# Designing a minibinder for a hexosyltransferase

The target is a hexosyltransferase from *Oesophagostomum dentatum*.

Target sequence: MLAAYRWVHENHPRKFILKMDSDIVAFLDKIEPVLGNPSDKTVQCHPYTGTVPDRNSSSPWYVPESVYREYYLPDYCSGPLYLMSPAALAAILQVAPEEKVFEVEDAFFTGVLAAKAGVVMEKIRGIWVKKKESQPCVNNKGTVISYPIHSDDPARLTEAWKHLRQLRCRYPVEHFILTFLYND

Starting binder sequence: RRVLVLVQDEDGSGSVTYVDDDTAVTVPFSPDDDRVELPVGDDLRIVVRTGPDNELFIEINDDLVVVYRRR

Folding the sequences together gives this model.
């Protein structure tokens, strides 16, 4: 991840960064309106607070005391998605050589490095972690930025795609019309 | 509604699907590709590249790059 962020900074120094996991769908038309000032050091996400590092070496989320000694992790962006300004990325990369890398990458980049770099965390709504049976366009009027597909299986992608098309029955009518009137 | 869907296999190959009301495009990619451009409309440019650890970079116009993290 560090090498990937360095590549982005070197090749696209003025672009916003959207980090995205393999098991989600991102709604691009909801990302662009939340882009702020690129010179502000900001990360936008659903934050985790009060998280304790997992000290069990058998855990996939293991954080050894040798790399992070504090009892609490700093506030950090939960996956599956976060948005980072180009200024925040530059500041994070500048402080990264001073810190020991650990395997919980979201906590490392958006927690430890972001705090050291003076990056401001902004909370956003609409990052869904659970698939809903009901139509979110009726109950969640355009606060959907990302939606889980619950699978890395290619066959599940087709099913998730059909499901998302069905969920759009009310979204474009109720929310899309309002967005056009005020944003477009 | 504009939707981006990514699928990546263990060997770093996969596909990117872009969907809006009028368009549905799926383009395959592999680590051997330098870049792959999605044929979307005039006001939207999407370019896919593979990163050093098989991350994906999806460049969207001039203001956004997506960094895809495989789990």
């Amino acid at each position: 991840m560090l090498a990937a962020y360095r590549w982005v900074h070197e090749n696209h120094p003025r672009k916003f960064i959207l980090k995205m996991d393999s098991d989600i769908v991102a709604f691009l038309d909801k990302i662009e309106p939340v882009l702020g000032n690129p010179s502000d050091k900001t990360v936008q996400c659903h934050p985790y607070t009060g998280t304790v590092p997992d000290r069990n070496s058998s855990s996939p989320w293991y954080v050894p005391e040798s790399v992070y000694r504090e009892y609490y992790l700093p506030d950090y962006c939960s996956g599956p998605l976060y948005l980072m300004s180009p200024a925040a990325l530059a500041a994070i990369l500048q402080v990264a050589p001073e810190e020991k890398v650990f395997e919980v990458e979201d906590a490392f980049f958006t927690g430890v490095l972001a705090a050291k770099a003076g990056v401001v965390m902004e909370k956003i709504r609409g990052i869904w972690v659970k698939k809903k049976e009901s139509q979110p366009c009726v109950n969640n009027k355009g606060t959907v930025i990302s939606y889980p597909i619950h699978s890395d299986d290619p066959a599940r992608l087709t099913e998730a795609w059909k499901h998302l098309r069905q969920l759009r029955c009310r979204y474009p009518v109720e929310h899309f019309i309002l967005t056009f009137l005020y944003n477009d | 509604r504009r939707v981006l869907v990514l699928v990546q296999d263990e060997d770093g190959s996969g596909s990117v699907t872009y969907v809006d009301d009028d368009t549905a495009v799926t383009v395959p990619f592999s680590p051997d590709d330098d870049r792959v451009e999605l044929p979307v409309g005039d006001d939207l440019r999407i370019v896919v590249r593979t990163g050093p650890d098989n991350e994906l970079f999806i460049e969207i116009n001039d203001d956004l790059v997506v960094v895809y993290r495989r789990r």

All structures and binding changes described here are computed predictions, not measurements.

## V7D/L44W/R69V

What happens to binding when the binder carries V7D/L44W/R69V? It is predicted to improve. The binder's Trp44, in a loop, reaches target Phe176, while its Asp7 only grazes the target. On the binder's last strand, Val69 gives up arginine's salt bridge to target Glu105 but keeps the backbone hydrogen bonds to Met20 and Ser22. No single replacement can be credited. This mutant becomes the template, the best design so far, against which later mutants are judged.

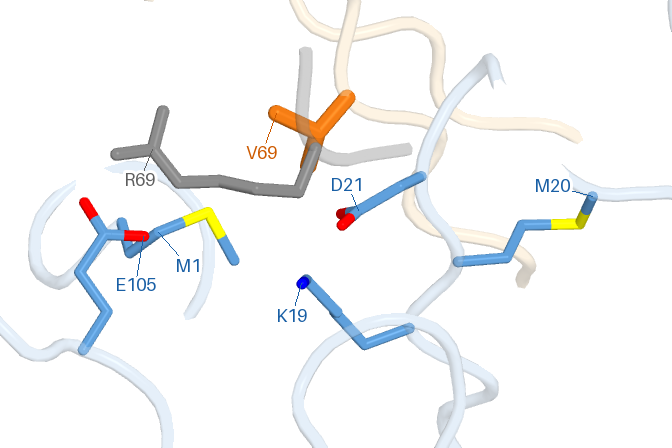
R69V near target Met1, Lys19, Met20 and Glu105, with the old side chain gray, the new one orange and target residues blue. These views use one predicted model apiece and draw its polar contacts as dashes; the text goes by what most predictions agree on, which may be fewer bonds.

## V67A

How would binding shift if the binder took on V67A? It would likely weaken sharply, with no reliable pose predicted. The binder's Val67 pairs through its backbone with target Leu18 and Met20. Alanine could make the same bonds but favors strands less than branched valine, which may explain the loss. The template stays.

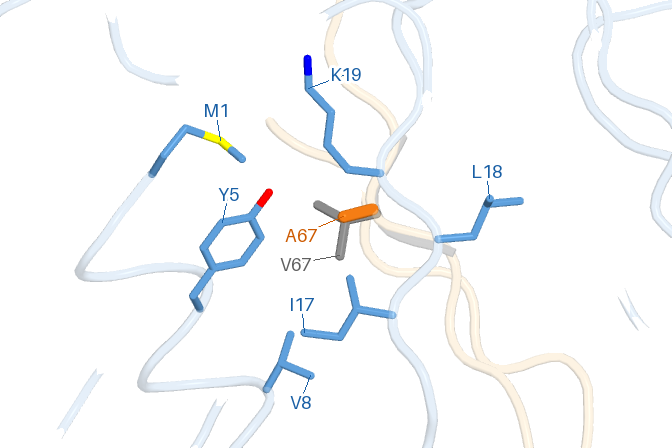
V67A beside target Tyr5, Ile17 and Leu18.

## L4N

Does L4N disrupt association with the target? No, predicted association is about the same. Leu4, on the binder's first strand, lies against target Phe176 and Leu178, whereas polar Asn4 merely brushes Thr158. The pose shifts, and a new salt bridge from binder Asp21 to target Arg165 may offset the lost packing. The replacement is not kept.

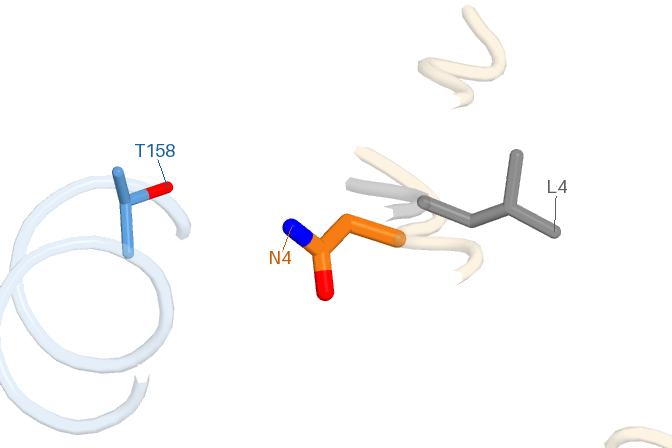
L4N near target Thr158, with the old binder laid onto the new pose.

## L64A

Any binding penalty from L64A? Yes, a large predicted one, and the binder finds no convincing placement. Leu64, on its last strand, rests against target Phe16. Alanine is probably too short to cover that aromatic ring. The template keeps leucine.

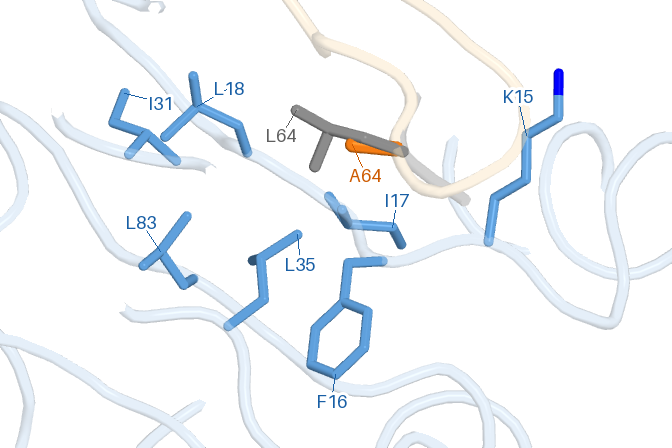
L64A among target Phe16, Leu18, Ile31 and Leu35.

## R2Q/D63P/Y68L

What does R2Q/D63P/Y68L do to binding? Predicted binding deteriorates. The binder's Gln2 loses arginine's salt bridge to target Glu174, though its backbone pairs with His175 and Ile177. Binder Pro63 removes a negative charge near target Glu32 and touches Leu35. Binder Leu68 keeps tyrosine's contacts with target Met20, Ser22 and Phe180 but misses Leu178. The losses may outweigh the gains, but no one replacement can be blamed, and none is kept.

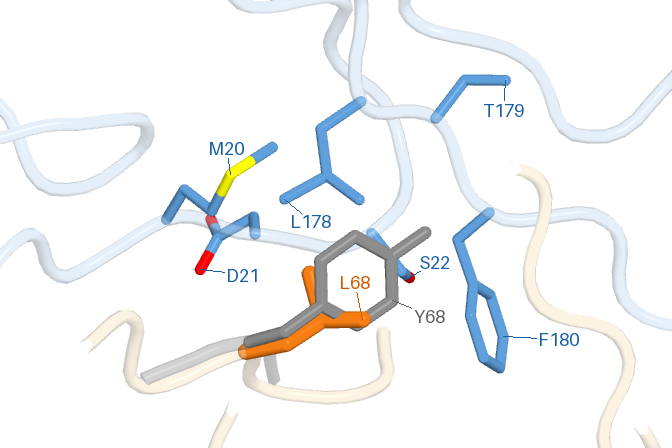
Y68L beside target Met20, Ser22, Leu178 and Phe180.

## Q8F

How would binding respond to Q8F? It would probably not shift. On the binder's first strand, glutamine and phenylalanine alike only skim target Phe180 and Tyr182, so the ring seems to find little to bury. The template is unchanged.

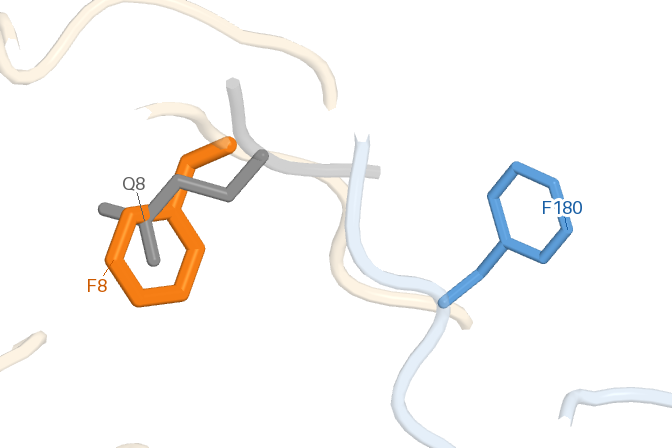
Q8F near target Phe180.

## E59Y/D62A/R71M

Does E59Y/D62A/R71M disrupt association? Yes, predicted association is weaker. The binder's Tyr59 still hydrogen-bonds to target His12 but lacks glutamate's salt bridge to Lys15. Its terminal Met71 likewise lacks arginine's salt bridge to target Asp21. Ala62, in a binder loop, gains a backbone hydrogen bond to target Lys15. Lost charge pairing is a plausible cause, and all three replacements are dropped.

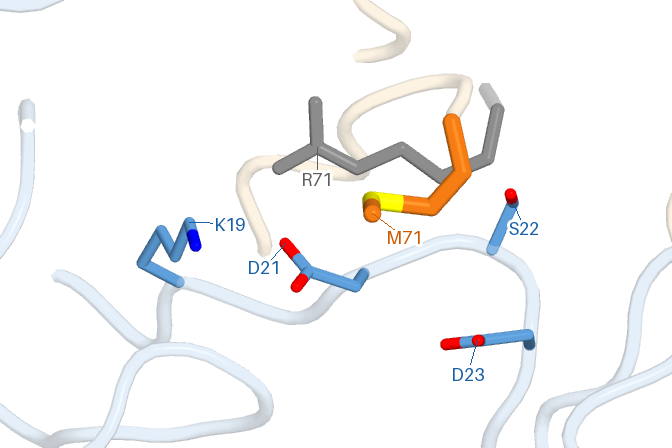
R71M beside target Lys19, Asp21, Ser22 and Asp23.

## E59Y

Any penalty from E59Y alone? Yes, the prediction shows a penalty. On the binder's sixth strand, Tyr59 leans against target Trp7 and His12, with neither the hydrogen bond to His12 nor the salt bridge to Lys15. Both Tyr59 mutants lose that bridge and fare worse, suggesting that an acid suits this spot. Glutamate stays.

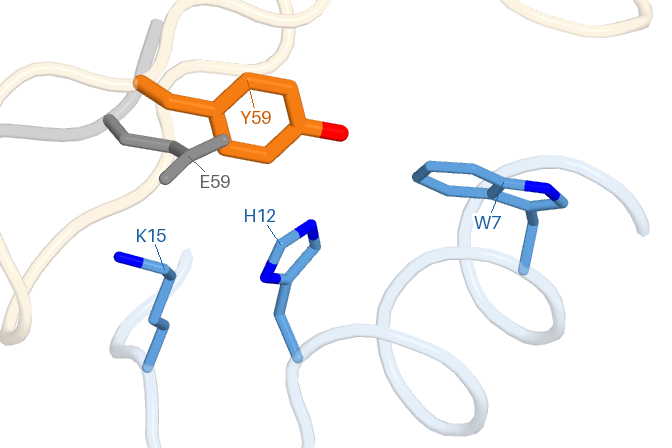
E59Y beside target Trp7, His12 and Lys15.

## F57I/L64H/Y68H

What happens to binding with F57I/L64H/Y68H? Predicted binding deteriorates severely, leaving no dependable pose. In the template, binder Phe57 covers Ala4, Trp7 and Val8 on a target helix, Leu64 meets target Phe16, and Tyr68 spans target Met20, Ser22, Leu178 and Phe180. A smaller isoleucine and two polar histidines probably suit these largely nonpolar surfaces poorly, though their effects cannot be separated. The template stands.

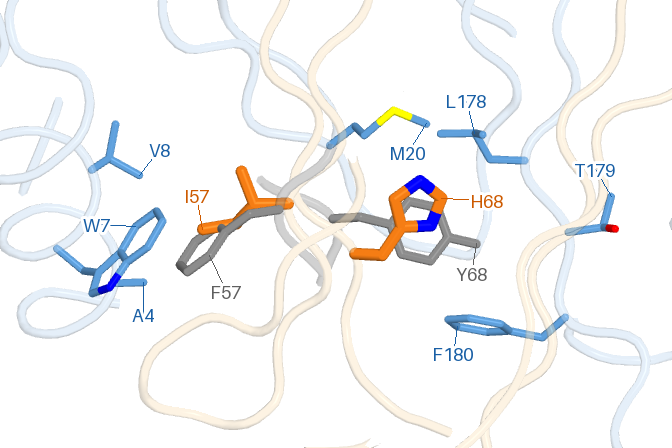
Y68H and F57I near target Ala4, Trp7, Val8, Met20 and Phe180, with the mutant laid onto the earlier design's pose.

## R71K

How would binding shift with R71K? It would probably hold steady. At the binder's tip, lysine trades arginine's salt bridge with target Asp21 for one with Asp23. Either positive side chain appears to serve this acidic patch. Arginine is retained.

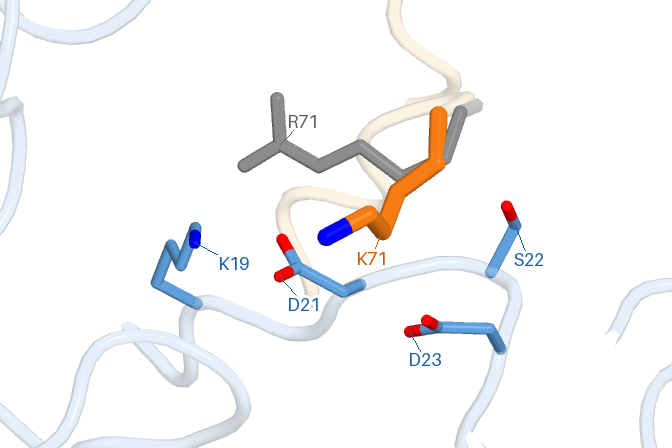
R71K beside target Asp21, Ser22 and Asp23.

## W44L

Does W44L disrupt association? No, it is predicted to be essentially unaffected. Restored to the binder's loop, leucine now touches target Phe176 as tryptophan does. The first mutant's gain therefore probably does not depend on the larger ring. Trp44 remains in the template.

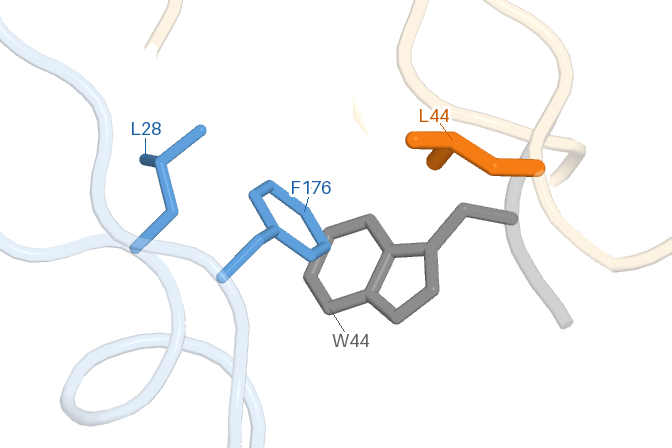
W44L near target Leu28 and Phe176.

## V66H

Any binding penalty from V66H? Yes, a heavy predicted penalty, with no well-defined complex. Val66, midway along the binder's last strand, nestles against target Leu18 and Met20. Histidine is probably too bulky and polar for that greasy site. Valine stays.

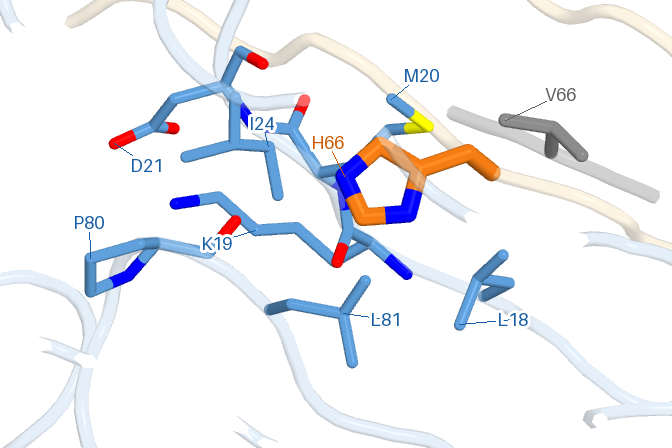
V66H near target Leu18, Met20 and Ile24, with the mutant laid onto the earlier design's pose.

## E55W

What happens to binding when the binder carries E55W? It probably improves. On the binder's sixth strand, tryptophan touches target Ala4 as glutamate does, perhaps offering it a better nonpolar face. Farther away, binder Val3 and Val5 gain contacts with target Ile177 and Thr179, while binder Pro52 loses Ala3 and Ala4. The local contacts alone do not explain the gain. This mutant becomes the template.

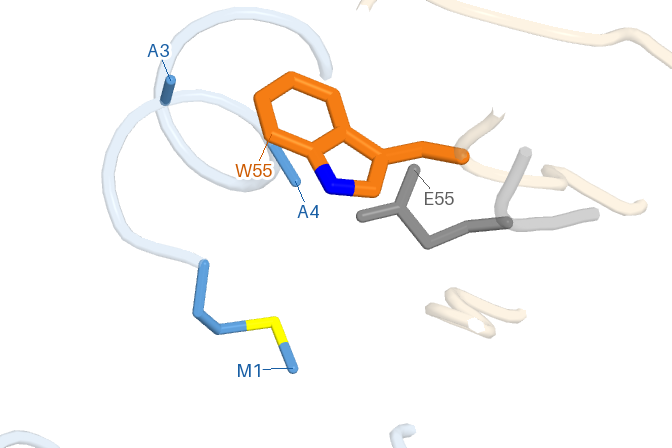
E55W beside target Met1, Ala3 and Ala4.

## Y68F

How would binding shift if the binder took on Y68F? It would probably strengthen. In this template, binder Tyr68 touches target Ser22 and Phe180. Without the hydroxyl, the ring settles among Met20, Leu178 and Phe180, nonpolar neighbors that plausibly prefer phenylalanine. Binder Gln8 also gains backbone hydrogen bonds to target Leu181 and Asn183, extending the strand pairing. The replacement joins the template.

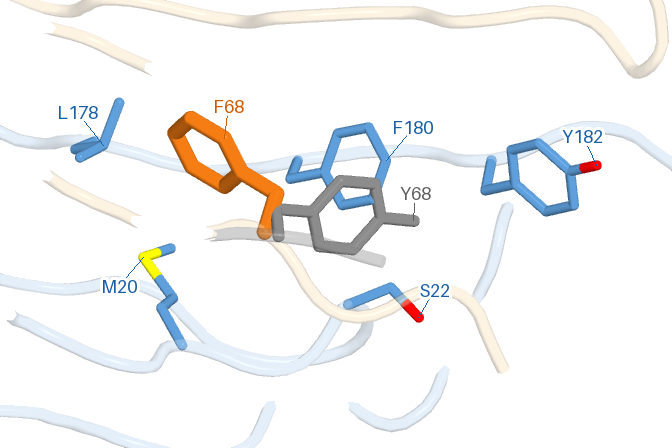
Y68F among target Met20, Ser22, Leu178 and Phe180.

## L6I/W44E/V69R

Does L6I/W44E/V69R disrupt association? Yes, predicted association weakens, and the pose shifts. The binder's Ile6 touches target Met20 but loses leucine's backbone pairing with Thr179 and Leu181. Binder Glu44 abandons tryptophan's contacts with target Leu28, Asp29, Glu32 and Phe176, perhaps repelled by the two acids. Binder Arg69 loses valine's backbone bonds to target Met20 and Ser22. The cost cannot be assigned to one replacement, and none is kept.

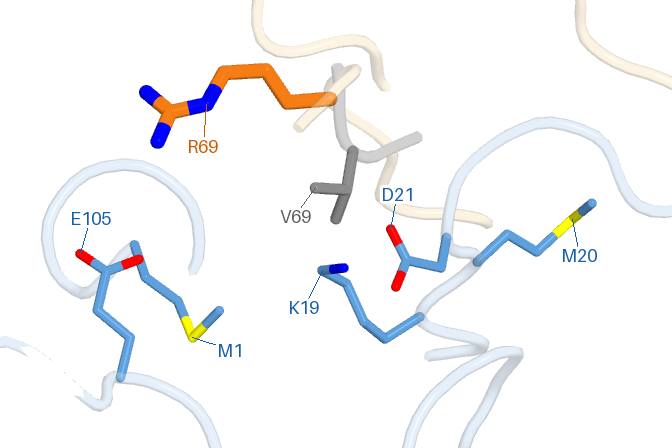
V69R near target Met1, Lys19, Met20 and Glu105.

## The resulting design

The best design overall carries V7D/L44W/E55W/Y68F/R69V. It is predicted to bind far better than the starting binder, with a confidently modelled interface.

Final binder sequence: RRVLVLDQDEDGSGSVTYVDDDTAVTVPFSPDDDRVELPVGDDWRIVVRTGPDNWLFIEINDDLVVVFVRR

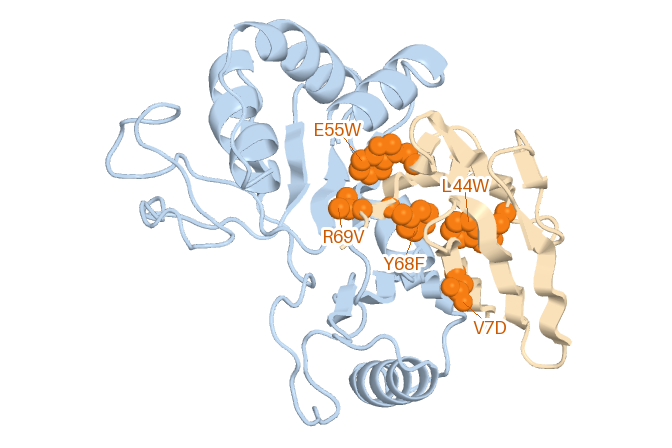
The final complex, with the target pale blue, the binder pale orange and side chains that differ from the start as orange spheres.

## What the target wants

The predictions favor a binder that pairs backbone to backbone with two target segments. Binder residues 63 to 69 run along target Phe16 to Ser22, and binder residues 2 to 10 run along target His175 to Asn183.

The last strand appears to need well-fitted nonpolar side chains: Leu64 against target Phe16, Val66 against Leu18 and Met20, Val67 beside Tyr5, and Phe68 among Met20, Leu178 and Phe180. Facing the target's first helix, the favored design has aromatic Trp55 and Phe57. At the margins it keeps acidic Glu59 near target His12 and Lys15, and arginine or lysine at binder position 71 near target Asp21 and Asp23.

There is more latitude at binder positions 4 and 8, and position 44 accepts leucine or tryptophan in the template tested. The predictions argue most strongly against alanine at 64 or 67 and histidine at 66, and also against tyrosine in place of Glu59.